The target is a NADAR domain-containing protein from Burkholderiaceae, and the sequence used here may be a single domain of it.

Target sequence: MRKVDNFTLFFGADDALSNWHPCRFSYHGVDFTSVEHFMMFSKAKLFGDENAAAEILAARHPKDQKAIGRGVKGFDLATWEGKRESIVYVGCREKFAQNPGLRSLLLATAPTELVEASPYDRIWGVGLGERDPLILDKAYWRGTNLLGITLMKVRDTLSR

The site is mostly helical, with a strand and loop region along one side. The starting binder is a 63-residue minibinder with three helices.

Starting sequence: QPPPSEDETPEERYLAELFREFERALANAGGTIDDLVRRAARRRENGDSPDAWRRRVLSEARR

Predicted starting complex, target first:
């Protein structure tokens, strides 16, 4: 992650703020190895695809977990759009709450605005890479930065 | 750990129930999450294709 002006920019699995970052946490007796893993399992459960849910837990590699999640039966975009933010909030909260080193790192980013500098992801990121000078001007963002927004909510929750 | 229920939104309560349902369903099928994960990891290491081992693992858990 890189602090520039009032922003903290982050991108990629090596970044502790990324949903792809390896970690360990549990939620209601189920163990996860990343927020992405949690998100894919929760997606499968949301749509009642019990086979996909079990396959996601059994899959060792994040690539396989994501691929299974993309094929979840019964997927409805409107339902997913209405639920994905709360799902990722819970996953991020548990990740940072259950890992003290990660928690301290997240809290230390305050009061900066957290920005997922993904040139590819326009839902979770801003659709601009970290080296693009336009990333510092929100008027040019091509994505909603939903992960950055969610992480700031988690940061506020854990600071109390 | 943060308290799980005090600031829980309706959306979070719904998600938590989905998780409890999965655990109950797996237990009713005579398995545990750990058993399922262990079996799937072993079959992947033995060179099964992702689709082949997924079908095998889930077939065994369901049947």
């Amino acid at each position: 992650m890189r602090k520039v002006d009032n922003f903290t920019l982050f991108f990629g699995a090596d970044d502790a703020l990324s949903n792809w970052h390896p970690c360990r946490f549990s939620y209601h007796g189920v163990d996860f190895t990343s927020v992405e893993h949690f998100m894919m399992f929760s997606k499968a459960k949301l749509f009642g695809d019990e086979n996909a849910a079990a396959e996601i837990l059994a899959a060792r590699h994040p690539k396989d977990q994501k691929a299974i999640g993309r094929g979840v039966k019964g997927f409805d975009l409107a339902t997913w759009e209405g639920k994905r933010e709360s799902i990722v909030y819970v996953g991020c909260r548990e990740k940072f709450a259950q890992n003290p080193g990660l928690r301290s790192l997240l809290l230390a980013t305050a009061p900066t605005e957290l920005v997922e500098a993904s040139p590819y992801d326009r839902i979770w990121g801003v659709g601009l890479g970290e080296r693009d000078p336009l990333i510092l001007d929100k008027a040019y963002w091509r994505g909603t930065n939903l992960l950055g927004i969610t992480l700031m909510k988690v940061r506020d929750t854990l600071s109390r | 750990q943060p308290p799980p229920s005090e600031d829980e939104t309706p959306e979070e309560r719904y998600l938590a129930e989905l998780f409890r349902e999965f655990e109950r369903a797996l237990a009713n099928a005579g398995g545990t999450i750990d058993d399922l994960v262990r079996r799937a990891a072993r079959r992947r290491e033995n060179g099964d294709s992702p689709d082949a081992w997924r079908r095998r693992v889930l077939s065994e858990a369901r049947r």

At the outset, binder helix 1 lies across target residues including Tyr27, Phe38, Phe41 and Val90, while helices 2 and 3 approach the target around Ala54 and Ala58. All structures and changes in binding here are computational predictions, not measurements. Each mutant is built on the running best and compared with it.

## Mutant 1: position 11

With aspartate in place of Glu11, the binder ranks better. Glu11, in helix 1, only grazes target Lys83 and Ser86, whereas aspartate forms a salt bridge with Lys83. The shorter side chain probably holds its charge in a more suitable spot. Although helix 3 loses contacts with target Glu55 and Ala58, this mutant becomes the running best.

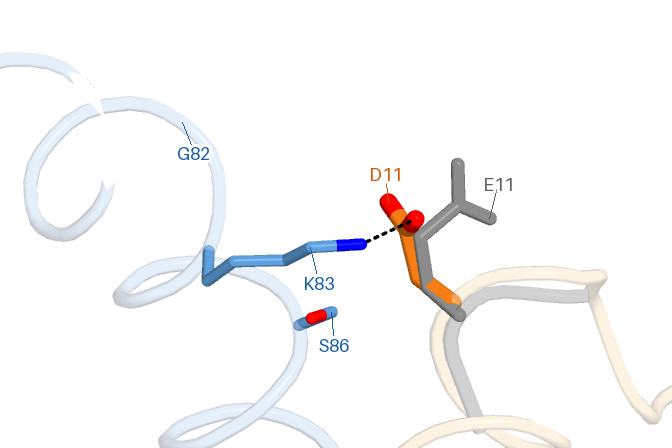
Aspartate (orange) in place of Glu11 (gray), with target Gly82, Lys83 and Ser86 in blue. The close-ups each come from a single predicted structure, whose polar contacts are dashed; the discussion ignores those that don't recur across predictions.

## Mutant 2: positions 15 and 58

Asparagine in place of Leu15, together with arginine in place of Leu58, ranks far worse. Leu15, in helix 1, rests against target Tyr27, Phe38, Ile87 and Val90, while Leu58, in helix 3, has no stable contact. The mutant cannot be docked with confidence. A polar amide in that hydrophobic patch is the likelier cause, though the replacements are not separated.

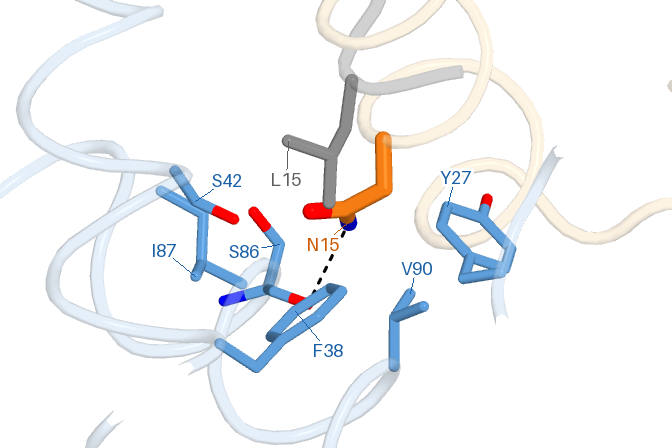
Asparagine in place of Leu15, near target Tyr27, Phe38, Ile87 and Val90.

## Mutant 3: positions 1 and 11

This mutant has aspartate in place of Gln1 and alanine in place of Asp11, and it ranks worse. Position 1, at the binder's tip, holds no contact in either form. Ala11 gives up the salt bridge to target Lys83 and merely brushes Ser86, which plausibly accounts for the decline.

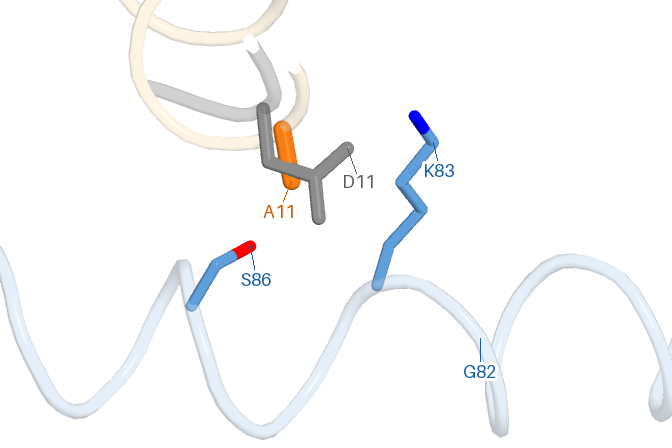
Alanine in place of Asp11, near target Lys83 and Ser86.

## Mutant 4: positions 12 and 62

Glutamine in place of both Glu12 and Arg62 leaves the ranking about the same. In helix 1, Gln12 loses the salt bridge to target Arg93 but keeps the packing against Val90 and adds Tyr89. Position 62, in the tail, engages nothing either way. The salt bridge seems dispensable when a similarly sized side chain maintains the packing.

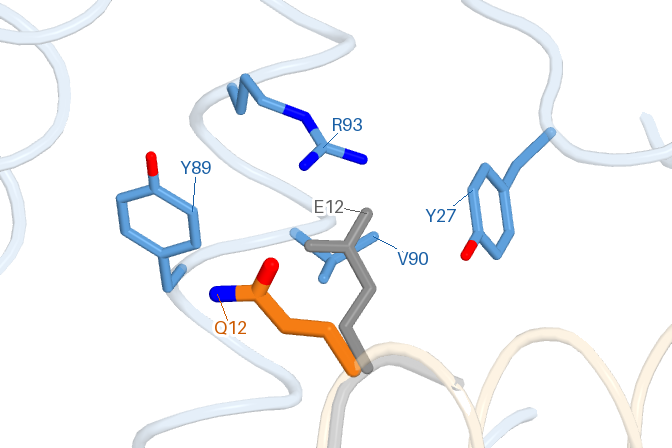
Glutamine in place of Glu12, near target Tyr89, Val90 and Arg93.

## Mutant 5: position 44

The binder ranks better with leucine in place of Arg44. The arginine, in helix 2, only skims target Glu55, Ala58 and Ala59. Leucine packs against Glu55, while binder Ala40 gains contact with target Ala54 and Glu55, and binder Glu23 with His28. A compact nonpolar side chain may let the helix settle more closely. Leu44 is carried forward.

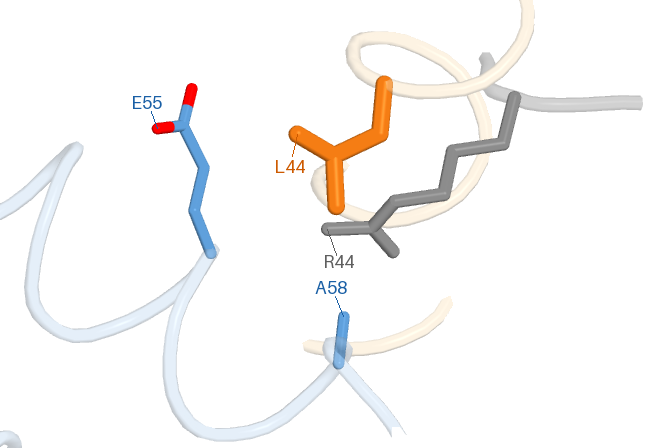
Leucine in place of Arg44, near target Glu55 and Ala58, with the old binder laid onto the new pose.

## Mutant 6: position 41

Tyrosine in place of Ala41 ranks worse. The alanine, in helix 2, lightly touches target Ala58. The tyrosine finds no lasting partner, and binder Val37 loses its contact with target Leu57, so the bulky ring may disturb how the helix sits.

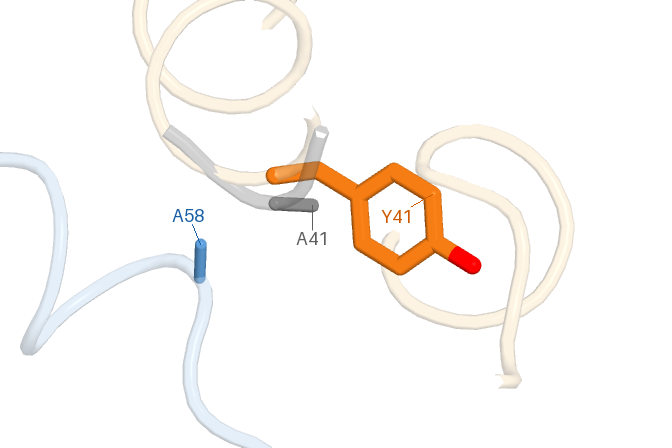
Tyrosine in place of Ala41, near target Ala58.

## Mutant 7: position 33

With glutamine in place of Ile33, the mutant ranks worse. Isoleucine, in helix 2, packs against target Val30. Glutamine reaches Val30, Asp31 and Leu57 and hydrogen-bonds to the Asp31 backbone, but binder Tyr14 and Ala40 lose contact with target Leu46 and Glu55, respectively. The new bond may not repay the cost of putting a polar group among nonpolar neighbors.

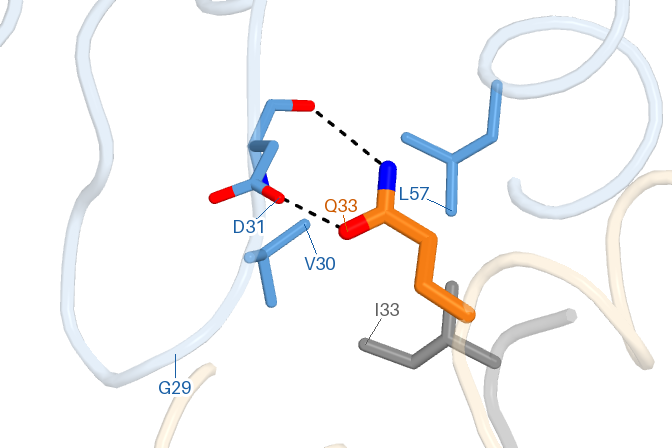
Glutamine in place of Ile33, near target Val30, Asp31 and Leu57.

## Mutant 8: positions 4 and 43

Valine in place of Pro4 and asparagine in place of Arg43 together rank worse. Position 4, in the opening loop, makes no steady contact before or after. Arg43, in helix 2, hydrogen-bonds to target Asn51 and forms a salt bridge with Glu55. Asparagine keeps neither interaction and the binder shifts, probably because the side chain is short and uncharged.

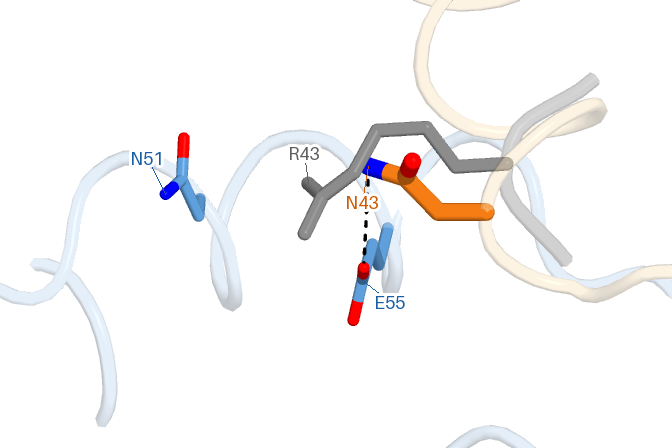
Asparagine in place of Arg43, near target Asn51 and Glu55.

## Mutant 9: positions 23 and 60

Asparagine in place of both Glu23 and Glu60 ranks better. In helix 1, Glu23 leans on target His28, whereas Asn23 hydrogen-bonds to that residue's backbone; binder Arg20 loses its own contact with His28. Position 60, in helix 3, has no steady partner. The new bond is a plausible explanation, though not an isolated one. Both replacements join the running best.

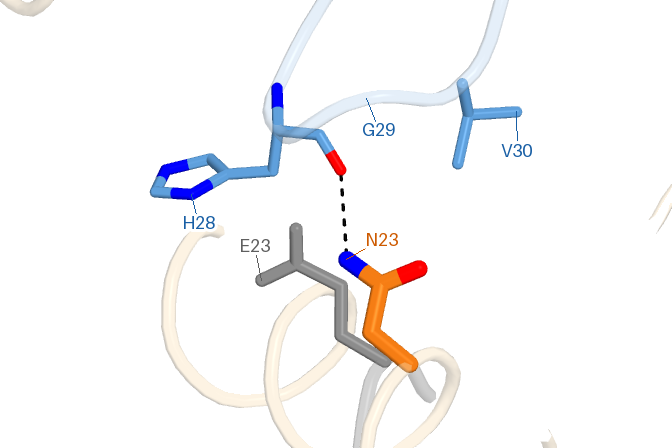
Asparagine in place of Glu23, near target His28, Gly29 and Val30.

## Mutant 10: position 43

The mutant with glutamate in place of Arg43 ranks worse. In the current running best, the arginine only grazes target Asn51 and Glu55, and glutamate grazes Asn51 alone. The binder moves, and its helix 2 loses some packing and gains other packing around target Val30 and Leu57. Repulsion from Glu55 may contribute, and both replacements tried here remove a positive charge near that acid.

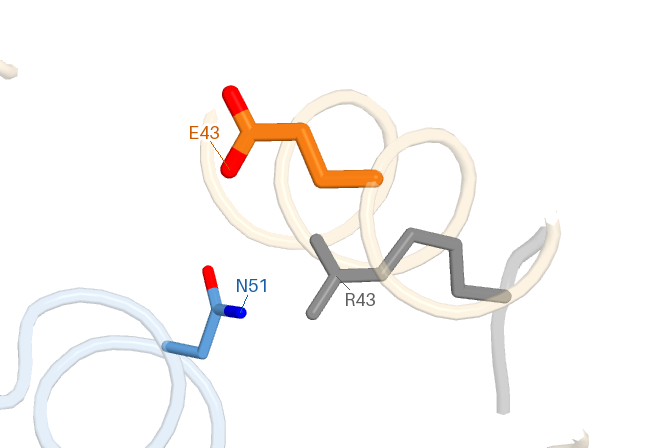
Glutamate in place of Arg43, near target Asn51, with the old binder laid onto the new pose.

## Mutant 11: position 2

Glutamate in place of Pro2 makes little difference to the ranking. Neither side chain keeps hold of the target, as might be expected near the free end of the chain. The running best keeps proline.

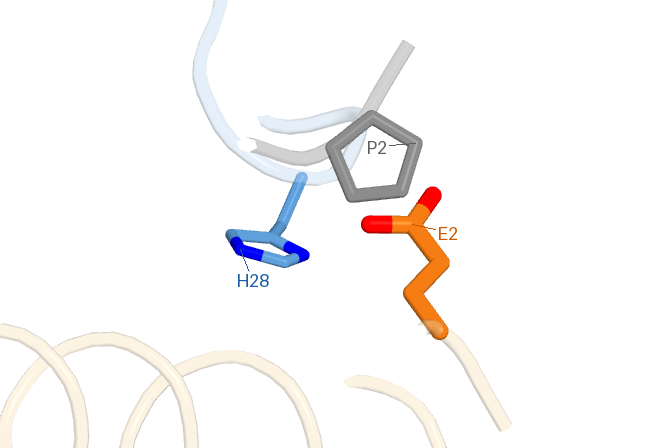
Glutamate in place of Pro2, with target His28 and the old binder laid onto the new pose.

## Mutant 12: position 19

With threonine in place of Phe19, the binder ranks far worse. This helix 1 ring nestles among target Tyr27, His28, Val30, Phe32, Phe38 and Phe41. Threonine retains Tyr27, His28 and Val30 but loses the phenylalanines, and the binder shifts. A small polar side chain apparently cannot fill this aromatic pocket.

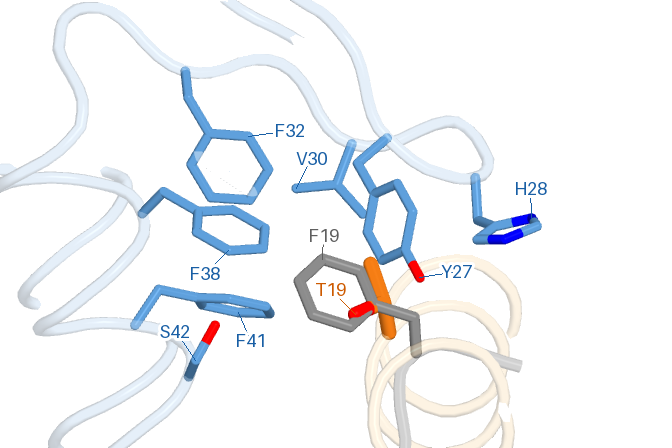
Threonine in place of Phe19, among target Tyr27, His28, Val30, Phe32, Phe38 and Phe41.

## Mutant 13: positions 15 and 19

Isoleucine in place of both Leu15 and Phe19 ranks far worse. Ile15 touches target Ser86 and Ile87 but loses Phe38 and Val90. Ile19 keeps Tyr27, Val30 and Phe41 but loses His28, Phe32 and Phe38, and the binder changes position. Both replacements are hydrophobic, which suggests that shape and reach matter too, though their separate costs are unknown.

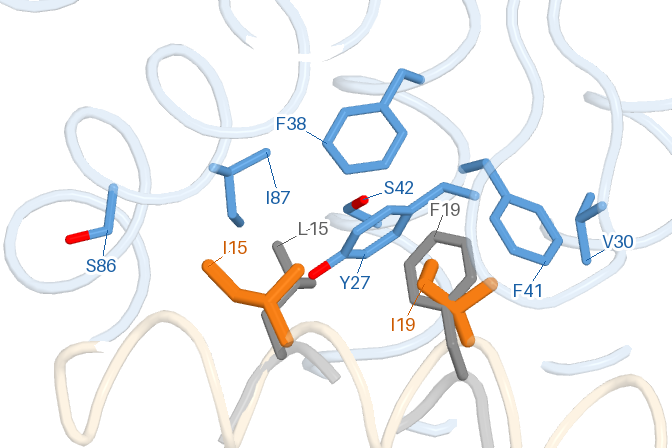
Isoleucine in place of Leu15 and Phe19, near target Tyr27, Val30, Phe38, Phe41 and Ile87.

## Mutant 14: positions 15 and 16

Here the binder has histidine in place of Leu15 and leucine in place of Ala16, and it ranks far worse. His15 keeps target Phe38 and Ile87 and hydrogen-bonds to Ser42, but loses Val90. Leu16 rests on target His28, as alanine does. The polar ring may suit the hydrophobic patch poorly, although added bulk at position 16 could also contribute.

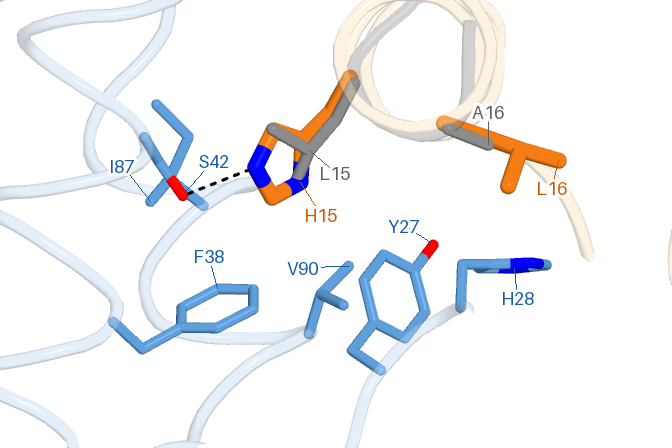
Histidine in place of Leu15 and leucine in place of Ala16, near target His28, Phe38, Ser42, Ile87 and Val90.

## Mutant 15: positions 12 and 56

Proline in place of Glu12, with methionine in place of Arg56, ranks far worse. Glu12 packs against target Tyr89 and Val90 and pairs with Arg93, while Arg56, in helix 3, has no stable contact. No reliable binding pose emerges. Since glutamine is tolerated at position 12, distortion of helix 1 by proline is a likelier cause than the lost charge, though Met56 cannot be excluded.

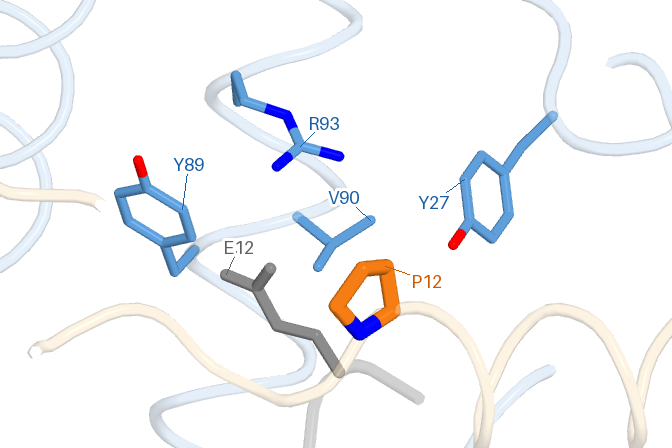
Proline in place of Glu12, near target Tyr89, Val90 and Arg93.

## Mutant 16: positions 8 and 37

With aspartate in place of Glu8 and isoleucine in place of Val37, the mutant ranks better. Glu8, in the loop before helix 1, has no steady partner, but Asp8 forms a salt bridge with target Arg93. In helix 2, Ile37 covers target Leu57 and Ala58 as valine does, perhaps more fully. Either could be responsible, and both pass into the running best.

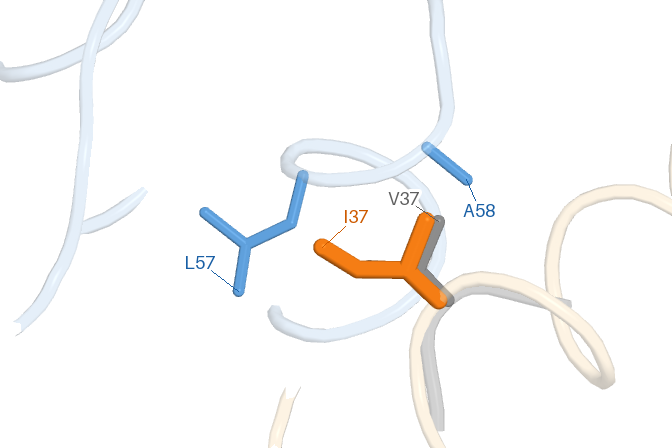
Isoleucine in place of Val37, near target Leu57 and Ala58.

## Mutant 17: position 57

The ranking is essentially unchanged with alanine in place of Val57. The valine, in helix 3, has no lasting contact. Alanine meets target Ala67 and Arg70, and binder Arg56 and Asn60 also gain partners, including a salt bridge from Arg56 to target Glu55. These contacts bring no predicted benefit, and the replacement is not kept.

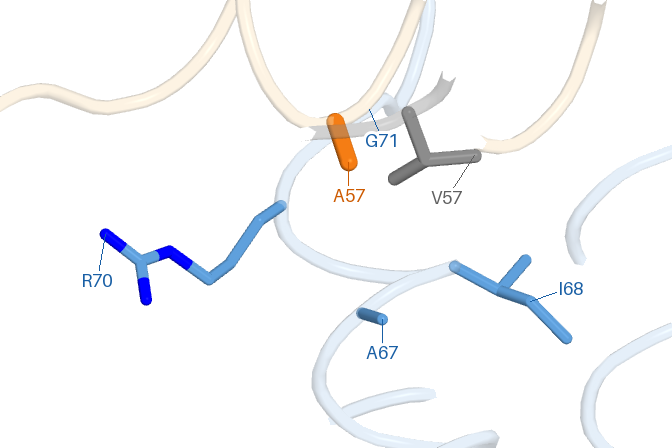
Alanine in place of Val57, near target Ala67, Ile68, Arg70 and Gly71.

## Mutant 18: position 23

Glutamine in place of Asn23 ranks about level with the running best. The longer amide keeps the hydrogen bond to the target's His28 backbone and also reaches that of Gly29, while binder Leu18 loses contact with target Lys45. Either amide seems able to engage this loop, and asparagine stays.

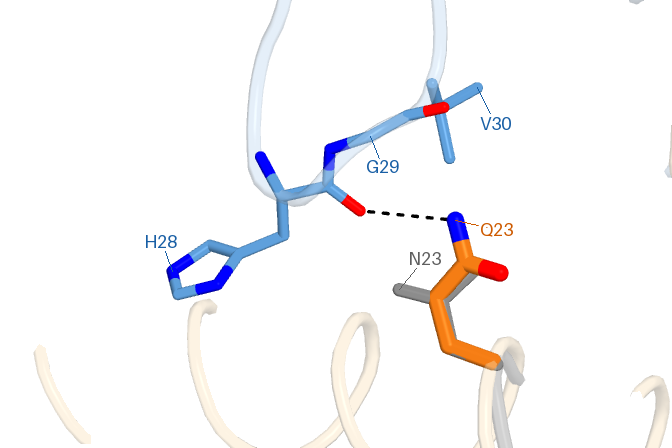
Glutamine in place of Asn23, near target His28, Gly29 and Val30.

## Mutant 19: positions 57 and 61

Alanine in place of Val57 and proline in place of Ala61 leave the ranking much as it is, and neither is kept. Neither helix 3 position holds a target contact before or after, so the earlier Ala57 contacts do not recur. Proline is probably tolerated because it sits near the chain's end, off the interface.

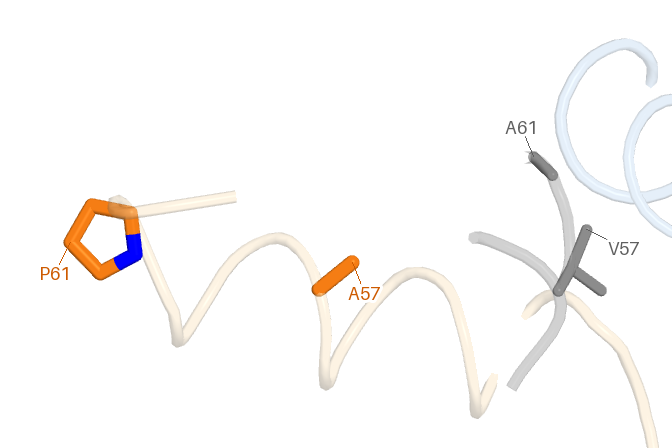
Alanine in place of Val57 and proline in place of Ala61, with the old binder laid onto the new pose and no target residue close enough to draw.

## The final design

The best design overall is mutant 16, which carries Asp8, Asp11, Asn23, Ile37, Leu44 and Asn60. It ranks far better than the starting binder, and its interface is predicted with confidence.

Final sequence: QPPPSEDDTPDERYLAELFREFNRALANAGGTIDDLIRRAARRLENGDSPDAWRRRVLSNARR

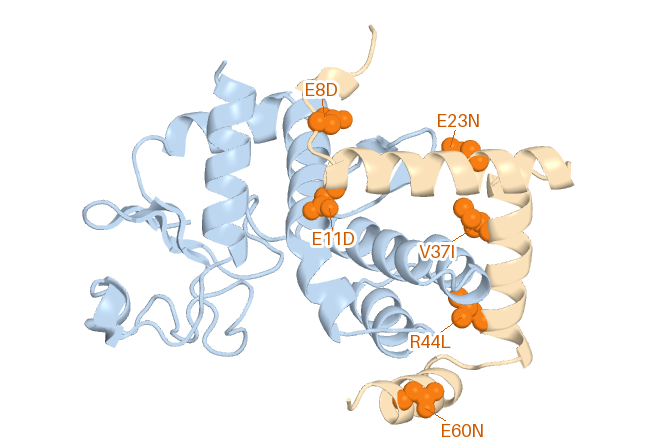
The final complex, with the target pale blue, the binder pale orange and side chains that differ from the start as orange spheres.

## What the target wants

The predictions favor a hydrophobic core on binder helix 1: phenylalanine at position 19 in the pocket lined by target Tyr27, Phe32, Phe38 and Phe41, and leucine at 15 against Phe38, Ile87 and Val90. The evidence for Phe19 is more direct, since Leu15 is never replaced alone. Binder Leu18 and Phe22 extend this surface toward target Lys45 but are untested.

On helix 2, the predictions favor nonpolar side chains: Ile33 against target Val30, isoleucine or valine at 37 against Leu57 and Ala58, and Leu44 beside Glu55. Around the rim, they favor aspartate at 11 for target Lys83, arginine at 43 for Glu55, an amide at 23 for the His28 backbone, and possibly aspartate at 8 for Arg93. Position 12 accepts glutamate or glutamine.

The things to avoid are smaller or polar side chains in the core, even those that add a hydrogen bond, along with a bulky ring at 41, loss of the positive charge at 43 and probably proline at 12. Helix 3 and the chain ends appear to contribute little to predicted binding.